# Side-chain substitutions in a nanobody against a Bacteriovorax protein

The target was a DUF4156 domain-containing protein from an unclassified Bacteriovorax, and the sequence used may represent one domain of it. The binding site ran along strands bearing residues 77–82 and 87–89, with a neighboring helix and loops.

Target sequence: MKTLTLSILAVLTLTSCAVSKTKLTAQGDKIKVVHKKPSKCSAVVSVIGENDEGVLDLATNHARNLAGEKSANTLHVTDEVSHGSKWRVHATGYICK

Starting nanobody (VHH): QVQLVETGGGLVQPGGSLRLSCTASGFTFDDYRMTWYRQAPGKQRELVAVIRPDGGRANYTDSVRGRFTISRDNTKNMVYLQMNSLKPEDTAVYYCNVYPSSSWGQGTQVTVSS

Predicted complex (target, then binder):
Amino acid sequence: MKTLTLSILAVLTLTSCAVSKTKLTAQGDKIKVVHKKPSKCSAVVSVIGENDEGVLDLATNHARNLAGEKSANTLHVTDEVSHGSKWRVHATGYICK
Amino acid sequence: QVQLVETGGGLVQPGGSLRLSCTASGFTFDDYRMTWYRQAPGKQRELVAVIRPDGGRANYTDSVRGRFTISRDNTKNMVYLQMNSLKPEDTAVYYCNVYPSSSWGQGTQVTVSS
Repeated sequence: MKTLTLSILAVLTLTSCAVSKTKLTAQGDKIKVVHKKPSKCSAVVSVIGENDEGVLDLATNHARNLAGEKSANTLHVTDEVSHGSKWRVHATGYICK
Repeated sequence: QVQLVETGGGLVQPGGSLRLSCTASGFTFDDYRMTWYRQAPGKQRELVAVIRPDGGRANYTDSVRGRFTISRDNTKNMVYLQMNSLKPEDTAVYYCNVYPSSSWGQGTQVTVSS
């Protein structure tokens, strides 16, 4: 009697690396974060960056990505708000020359 | 180079209070928001509180709101965290930082235990 060998089919699940909204895009990486409202600049967008892990810098990265999508080159964070363990940054994106 | 030195941690009973201090150097302190983070064993570092450069506005993670108060003294380049009504879940290493974050200091251990 030949033993039936059950081959375990290893399903290679292609775990798509979910692109985190807080991982800087090329456009987001170019955004300069400033500490005061910039002068002689045009405001082009208001954005809200979010992070679910309680890290303000990651929420800021999300805001930079959103502002970069609107061709901003400068970001000024105007407020920071928590809800539970999540943090949001409110910011204005500018084009400064 | 940014340097951040945390002090004031210790062992305290539930319901007790501690005041943490942070001495900051290597940047123009009063231009920047300052933060307190904490990291419990096996957990990621999480933001506890943030304060604006002029000390006029602060915000907190919900679990500490009403119990913790962040403050700053721009004449001494110091940030403080007053921690009241402490609970065992507040046990962590506490770190201050500038915003956006720079190098981390050693932190100061807070242990809330009976």

Numbering is sequential along each chain and follows no antibody scheme. In the starting model, all three of the binder's CDR loops and part of its framework met the target. Each design was built from the current lead, the best sequence so far, and compared with it. All structures and binding changes were computed, and none was checked by experiment.

## Design 1: R33→N, R52→N and Y99→R

Together, R33→N in CDR1, R52→N in CDR2 and Y99→R in CDR3 were expected to enhance affinity. Binder R33 had formed a salt bridge with target E80 and a hydrogen bond to the V77 backbone, whereas N33 hydrogen-bonded to E80 and lay against H35. Binder R52 had paired with target D79 and E80, but N52 made no lasting contact. R99 kept the tyrosine's contact with target L56 and hydrogen bond to T60, and added salt bridges to D57 and E80.

Positive charge may have been better placed at position 99, although the individual effects could not be separated. This design became the current lead.

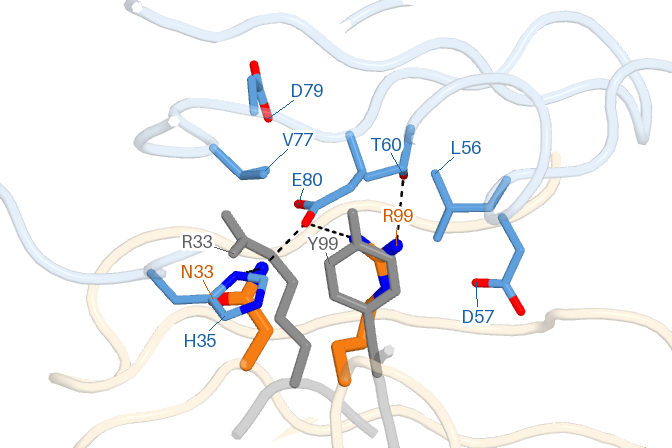
Y99→R and R33→N near target H35, L56, D57, T60 and E80, with old side chains in gray, new ones in orange and target residues in blue. In every panel, a dashed line is a polar contact in that particular model; the discussion ignores those that don't recur across predictions.

## Design 2: N33→Y

With N33→Y in CDR1, the nanobody was predicted to bind much more weakly. The tyrosine rested against target H35 and E80 but lacked the asparagine's hydrogen bond to E80, and binder P53 lost contact with target K36. A bulky ring was probably a poor replacement for a small amide beside a carboxylate. N33 was retained.

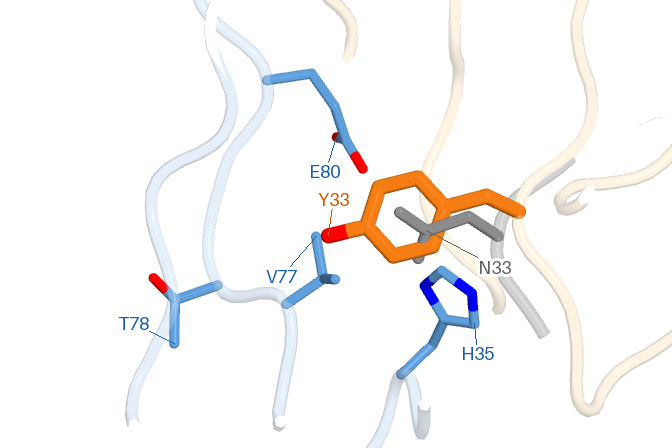
N33→Y with target H35, V77, T78 and E80.

## Design 3: R57→Y

The CDR2 substitution R57→Y was computed to be unfavorable. In the current lead, the arginine formed salt bridges with target D79 and E80 and hydrogen-bonded to the T78 backbone. Tyrosine still lay against D79 and found a hydrogen bond to the E80 backbone, but this apparently did not make up for removing a positive charge from an acidic strand. The lead was unchanged.

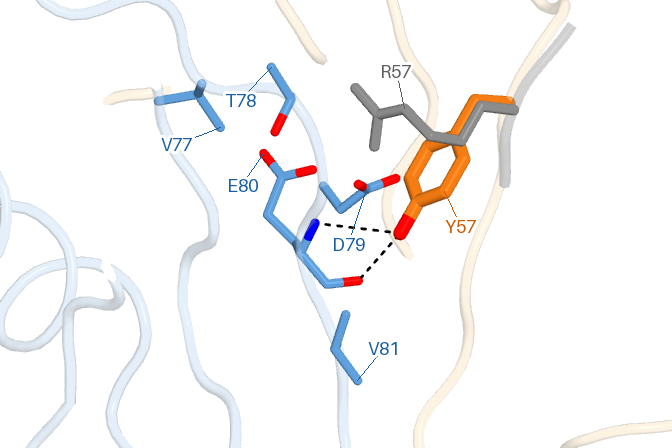
R57→Y beside the target strand from V77 to V81.

## Design 4: D31→Y

D31→Y, in CDR1, was expected to reduce affinity. The aspartate had formed a salt bridge with target K36, while the tyrosine only grazed H35. Farther away, binder Y60 and R65 lost their hydrogen bonds to target S82. Giving up a polar partner for the lysine was a plausible cause, and D31 was kept.

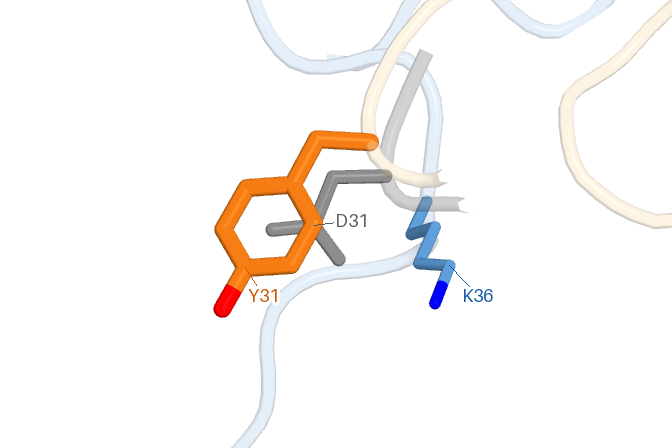
D31→Y with target K36.

## Design 5: R57→T

Placing threonine at CDR2 position 57 gave a design predicted to bind more weakly. The short side chain only brushed target D79, losing the salt bridges and the hydrogen bond to the T78 backbone. Together with the tyrosine result, this suggested that the position benefited from both reach and positive charge. R57 stayed.

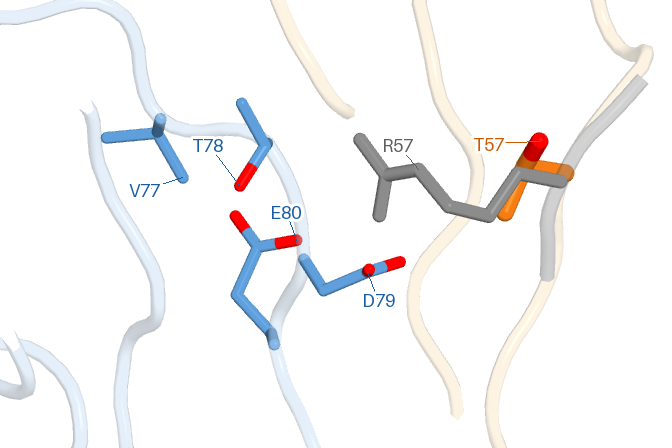
R57→T with target V77, T78, D79 and E80.

## Design 6: N33→I

N33→I in CDR1 was computed to be strongly unfavorable. Isoleucine preserved the contact with target H35 but could not hydrogen-bond to E80, and binder N59 also stopped packing against that glutamate. Because isoleucine is much smaller than tyrosine, bulk alone seemed unlikely to explain both results. Their shared feature was the missing polar bond to E80. The substitution was discarded.

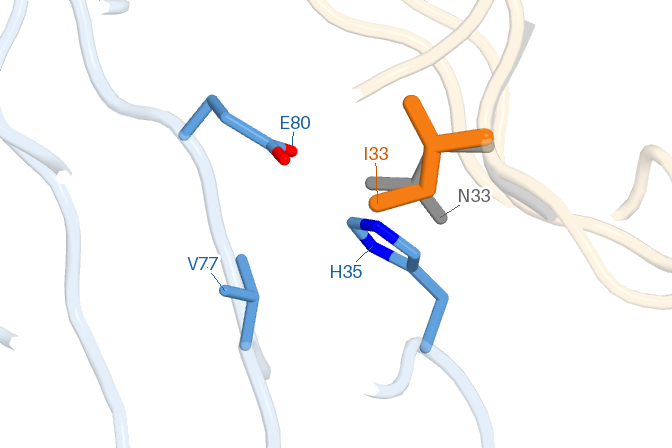
N33→I with target H35, V77 and E80.

## Design 7: P100→H

The CDR3 substitution P100→H was expected to reduce affinity. Proline had made no persistent contact, and histidine made only glancing ones with target V33, H35 and D57. Binder Y60 and R65 again lost their hydrogen bonds to target S82. The larger side chain may have nudged the binder out of position, though the local contacts offered no clear explanation. The current lead stood.

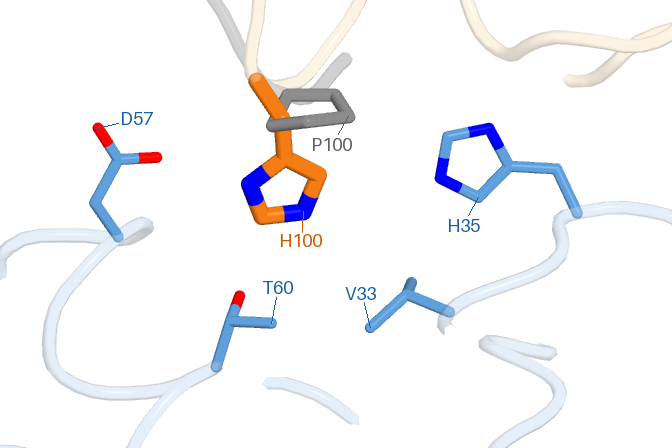
P100→H with target V33, H35, D57 and T60.

## Design 8: R99→I

The nanobody carrying R99→I in CDR3 was predicted to bind more weakly. Isoleucine packed against target H35 and L56 but gave up the salt bridges to D57 and E80 and the hydrogen bond to T60. Arginine offers both a hydrocarbon stem and a charged tip, and this mixed surface appeared to reward having both. R99 was retained.

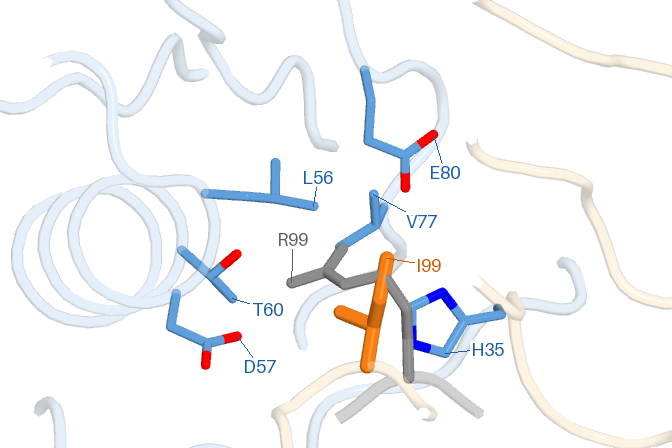
R99→I with target H35, L56, D57, T60 and E80.

## Design 9: N59→F

N59→F in CDR2 was expected to reduce affinity sharply. The asparagine had hydrogen-bonded to the backbone of target E80 while fitting against E80 and W87. No reliable bound arrangement emerged for the variant, so its contacts could not be described. Phenylalanine cannot make that side-chain hydrogen bond and may have been too large for the space. N59 was kept.

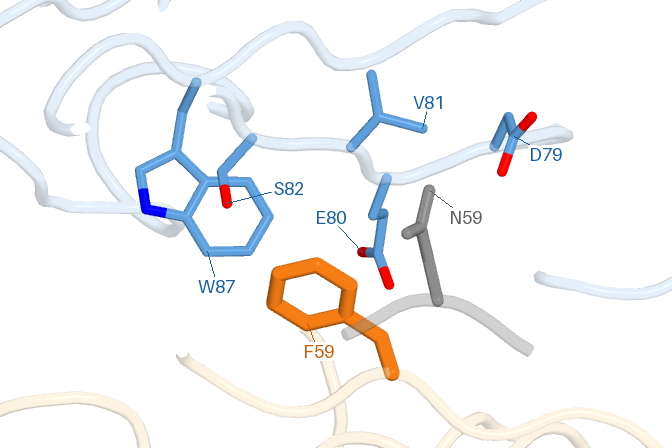
N59→F with target D79, E80, V81, S82 and W87.

## Design 10: N33→R, R99→Y and S101→P

The combination of N33→R in CDR1 with R99→Y and S101→P in CDR3 was computed to be unfavorable. It restored two starting residues. Binder R33 regained its salt bridge with target E80, while Y99 lay against D57 and T60 and hydrogen-bonded to R64, without arginine's salt bridges. P101 lost the serine's faint contact with target D57.

In the framework, binder T61 and D62 lost hydrogen bonds to the backbone of target G84. The result was consistent with arginine serving better at 99 than at 33, but the added proline confounded the comparison. None of these substitutions was carried forward.

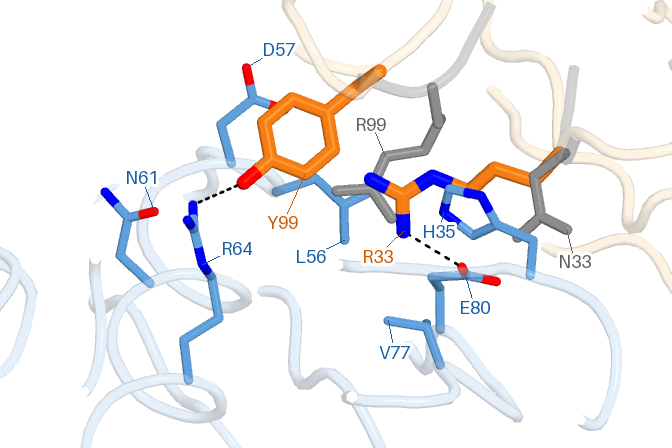
R99→Y and N33→R with target H35, L56, D57, R64 and E80.

## Design 11: V50→N

With V50→N in CDR2, binding was predicted to be far weaker. Valine had packed against target E80 and W87, both of which the asparagine scarcely reached. Framework hydrogen bonds to target S82 and G84 were also lost. A nonpolar side chain probably suited the tryptophan better than an amide, which is costly to remove from water without a bonding partner. V50 remained.

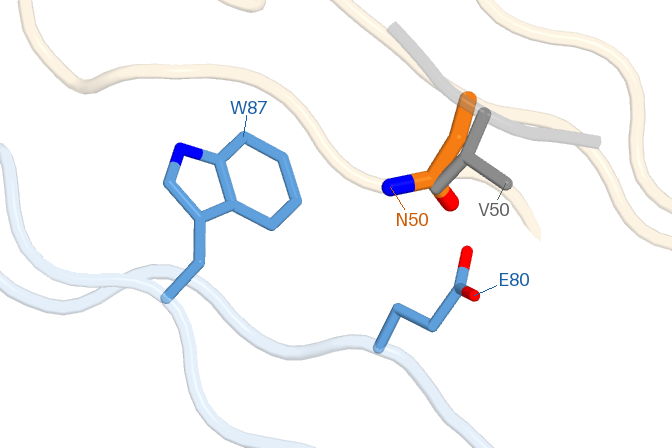
V50→N with target E80 and W87.

## Design 12: D30→S, P53→T and R99→A

D30→S in CDR1, P53→T in CDR2 and R99→A in CDR3 were jointly expected to reduce affinity. Binder S30 only skimmed target K36, as D30 had, and T53 preserved the proline's contacts with H35 and K36. Alanine at 99 lost the interactions with target L56, D57, T60 and E80, leaving a light touch on H35. That loss was the likeliest cause, although this design did not isolate it. The lead was unchanged.

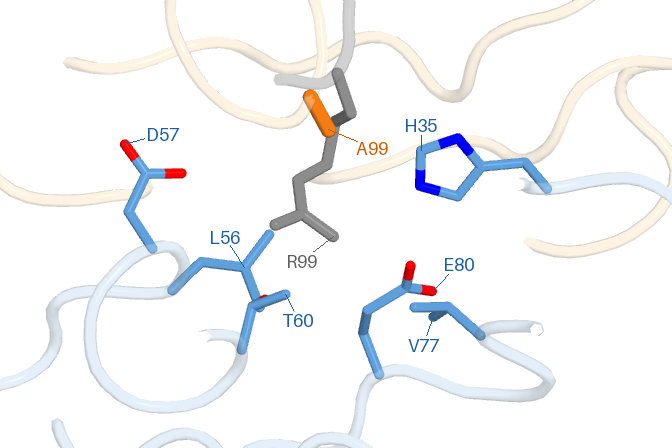
R99→A with target H35, L56, D57, T60 and E80.

## Design 13: P53→T

On its own, P53→T in CDR2 was computed to be favorable. Threonine packed against target H35 and K36 just as proline had, and binder N59 gained a hydrogen bond to target D79. That bond had also appeared in unfavorable designs, so the contacts did not fully explain the gain. Removing the proline ring may have let the loop settle more comfortably.

This design became the current lead. It also showed how a useful substitution could be hidden in an unfavorable combination such as design 12.

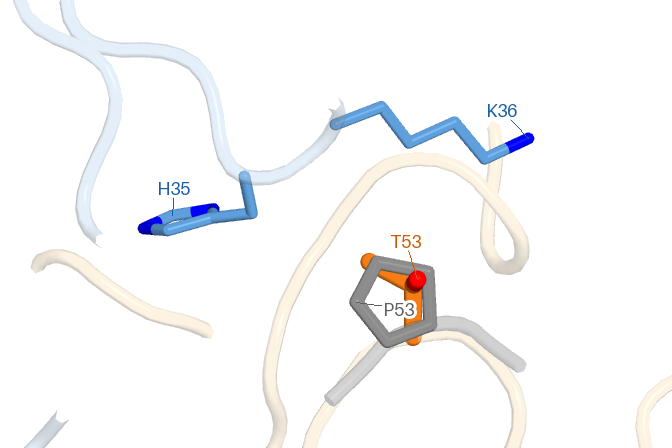
P53→T with target H35 and K36.

## Design 14: P100→G

The design with P100→G in CDR3 was predicted to bind more tightly. In the current lead, proline only grazed target H35 and D57. Glycine made no sustained contact, and binder S101 lost a hydrogen bond to D57, so added contacts could not account for the result. Since histidine had been unfavorable here, reduced bulk or greater backbone freedom beside R99 may have helped. G100 was carried into the new lead.

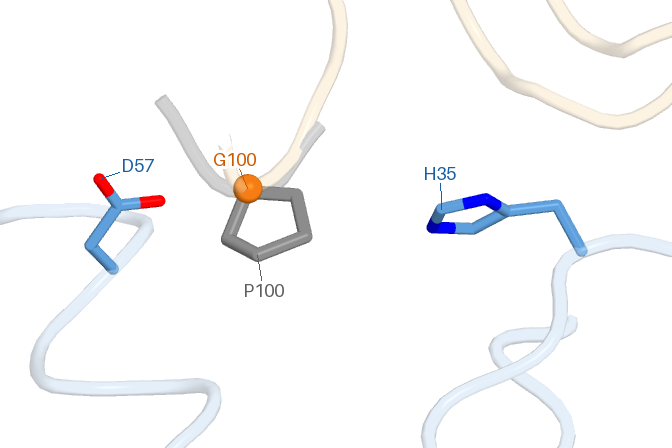
P100→G with target H35 and D57.

## Design 15: D31→T, Y32→G and R57→Y

Combining D31→T and Y32→G in CDR1 with R57→Y in CDR2 was computed to be highly unfavorable. In the current lead, binder D31 paired with target K36, Y32 lightly touched H35, and R57 hydrogen-bonded to the T78 backbone. The variant could not be placed on the target with confidence. R57→Y had been unfavorable in an earlier lead, and the other substitutions may have further unsettled CDR1, but their shares were unknown. All were discarded.

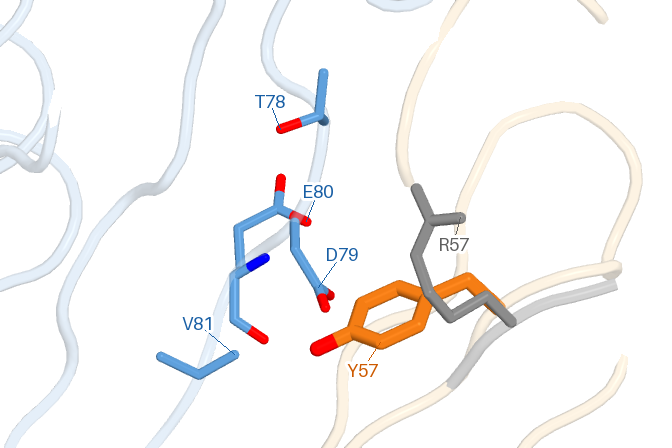
R57→Y, with the variant superimposed on the earlier design's pose, beside target T78, D79, E80 and V81.

## Design 16: D31→N

D31→N in CDR1 was expected to leave affinity essentially unchanged. The salt bridge to target K36 became a hydrogen bond. Considered alongside D31→Y, this suggested that a compact polar partner for the lysine mattered more than a formal charge. The current lead kept D31.

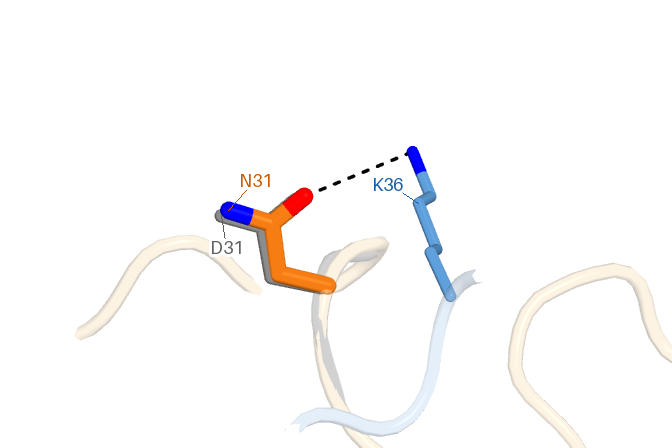
D31→N with target K36.

## The final design and the target's preferences

Design 14 was the best overall, carrying R33→N, R52→N, P53→T, Y99→R and P100→G. It had a confidently modelled interface and was predicted to bind much more tightly than the starting nanobody.

Final sequence: QVQLVETGGGLVQPGGSLRLSCTASGFTFDDYNMTWYRQAPGKQRELVAVINTDGGRANYTDSVRGRFTISRDNTKNMVYLQMNSLKPEDTAVYYCNVRGSSSWGQGTQVTVSS

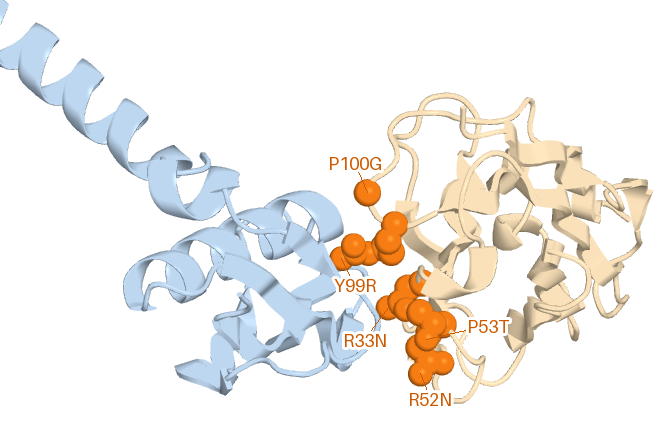
The final complex, with the target in pale blue, the binder in pale orange and side chains that differ from the start as orange spheres.

The predicted interface centered on target E80 and W87. Around them, the predictions favored a small hydrogen-bonding side chain at binder position 33, a compact nonpolar one at 50, and asparagine at 59 to meet the strand backbone. Arginine was preferred at 99, where it spanned target L56, T60 and E80. It was also preferred at 57 beside the acidic strand, although only its hydrogen bond to the T78 backbone persisted in the final model.

At the edges, the predictions favored aspartate or asparagine at binder position 31 for target K36, and threonine at 53 and glycine at 100 over proline. Framework residues, left unvaried, completed the interface: binder L47 lay against target L56 and W87, and Y60, T61, D62 and R65 bonded to S82 and G84.

The substitutions most strongly disfavored on their own were tyrosine or isoleucine at binder position 33, asparagine at 50 and phenylalanine at 59. The predictions also argued against uncharged replacements at 57 and 99 and against larger rings at 31 and 100.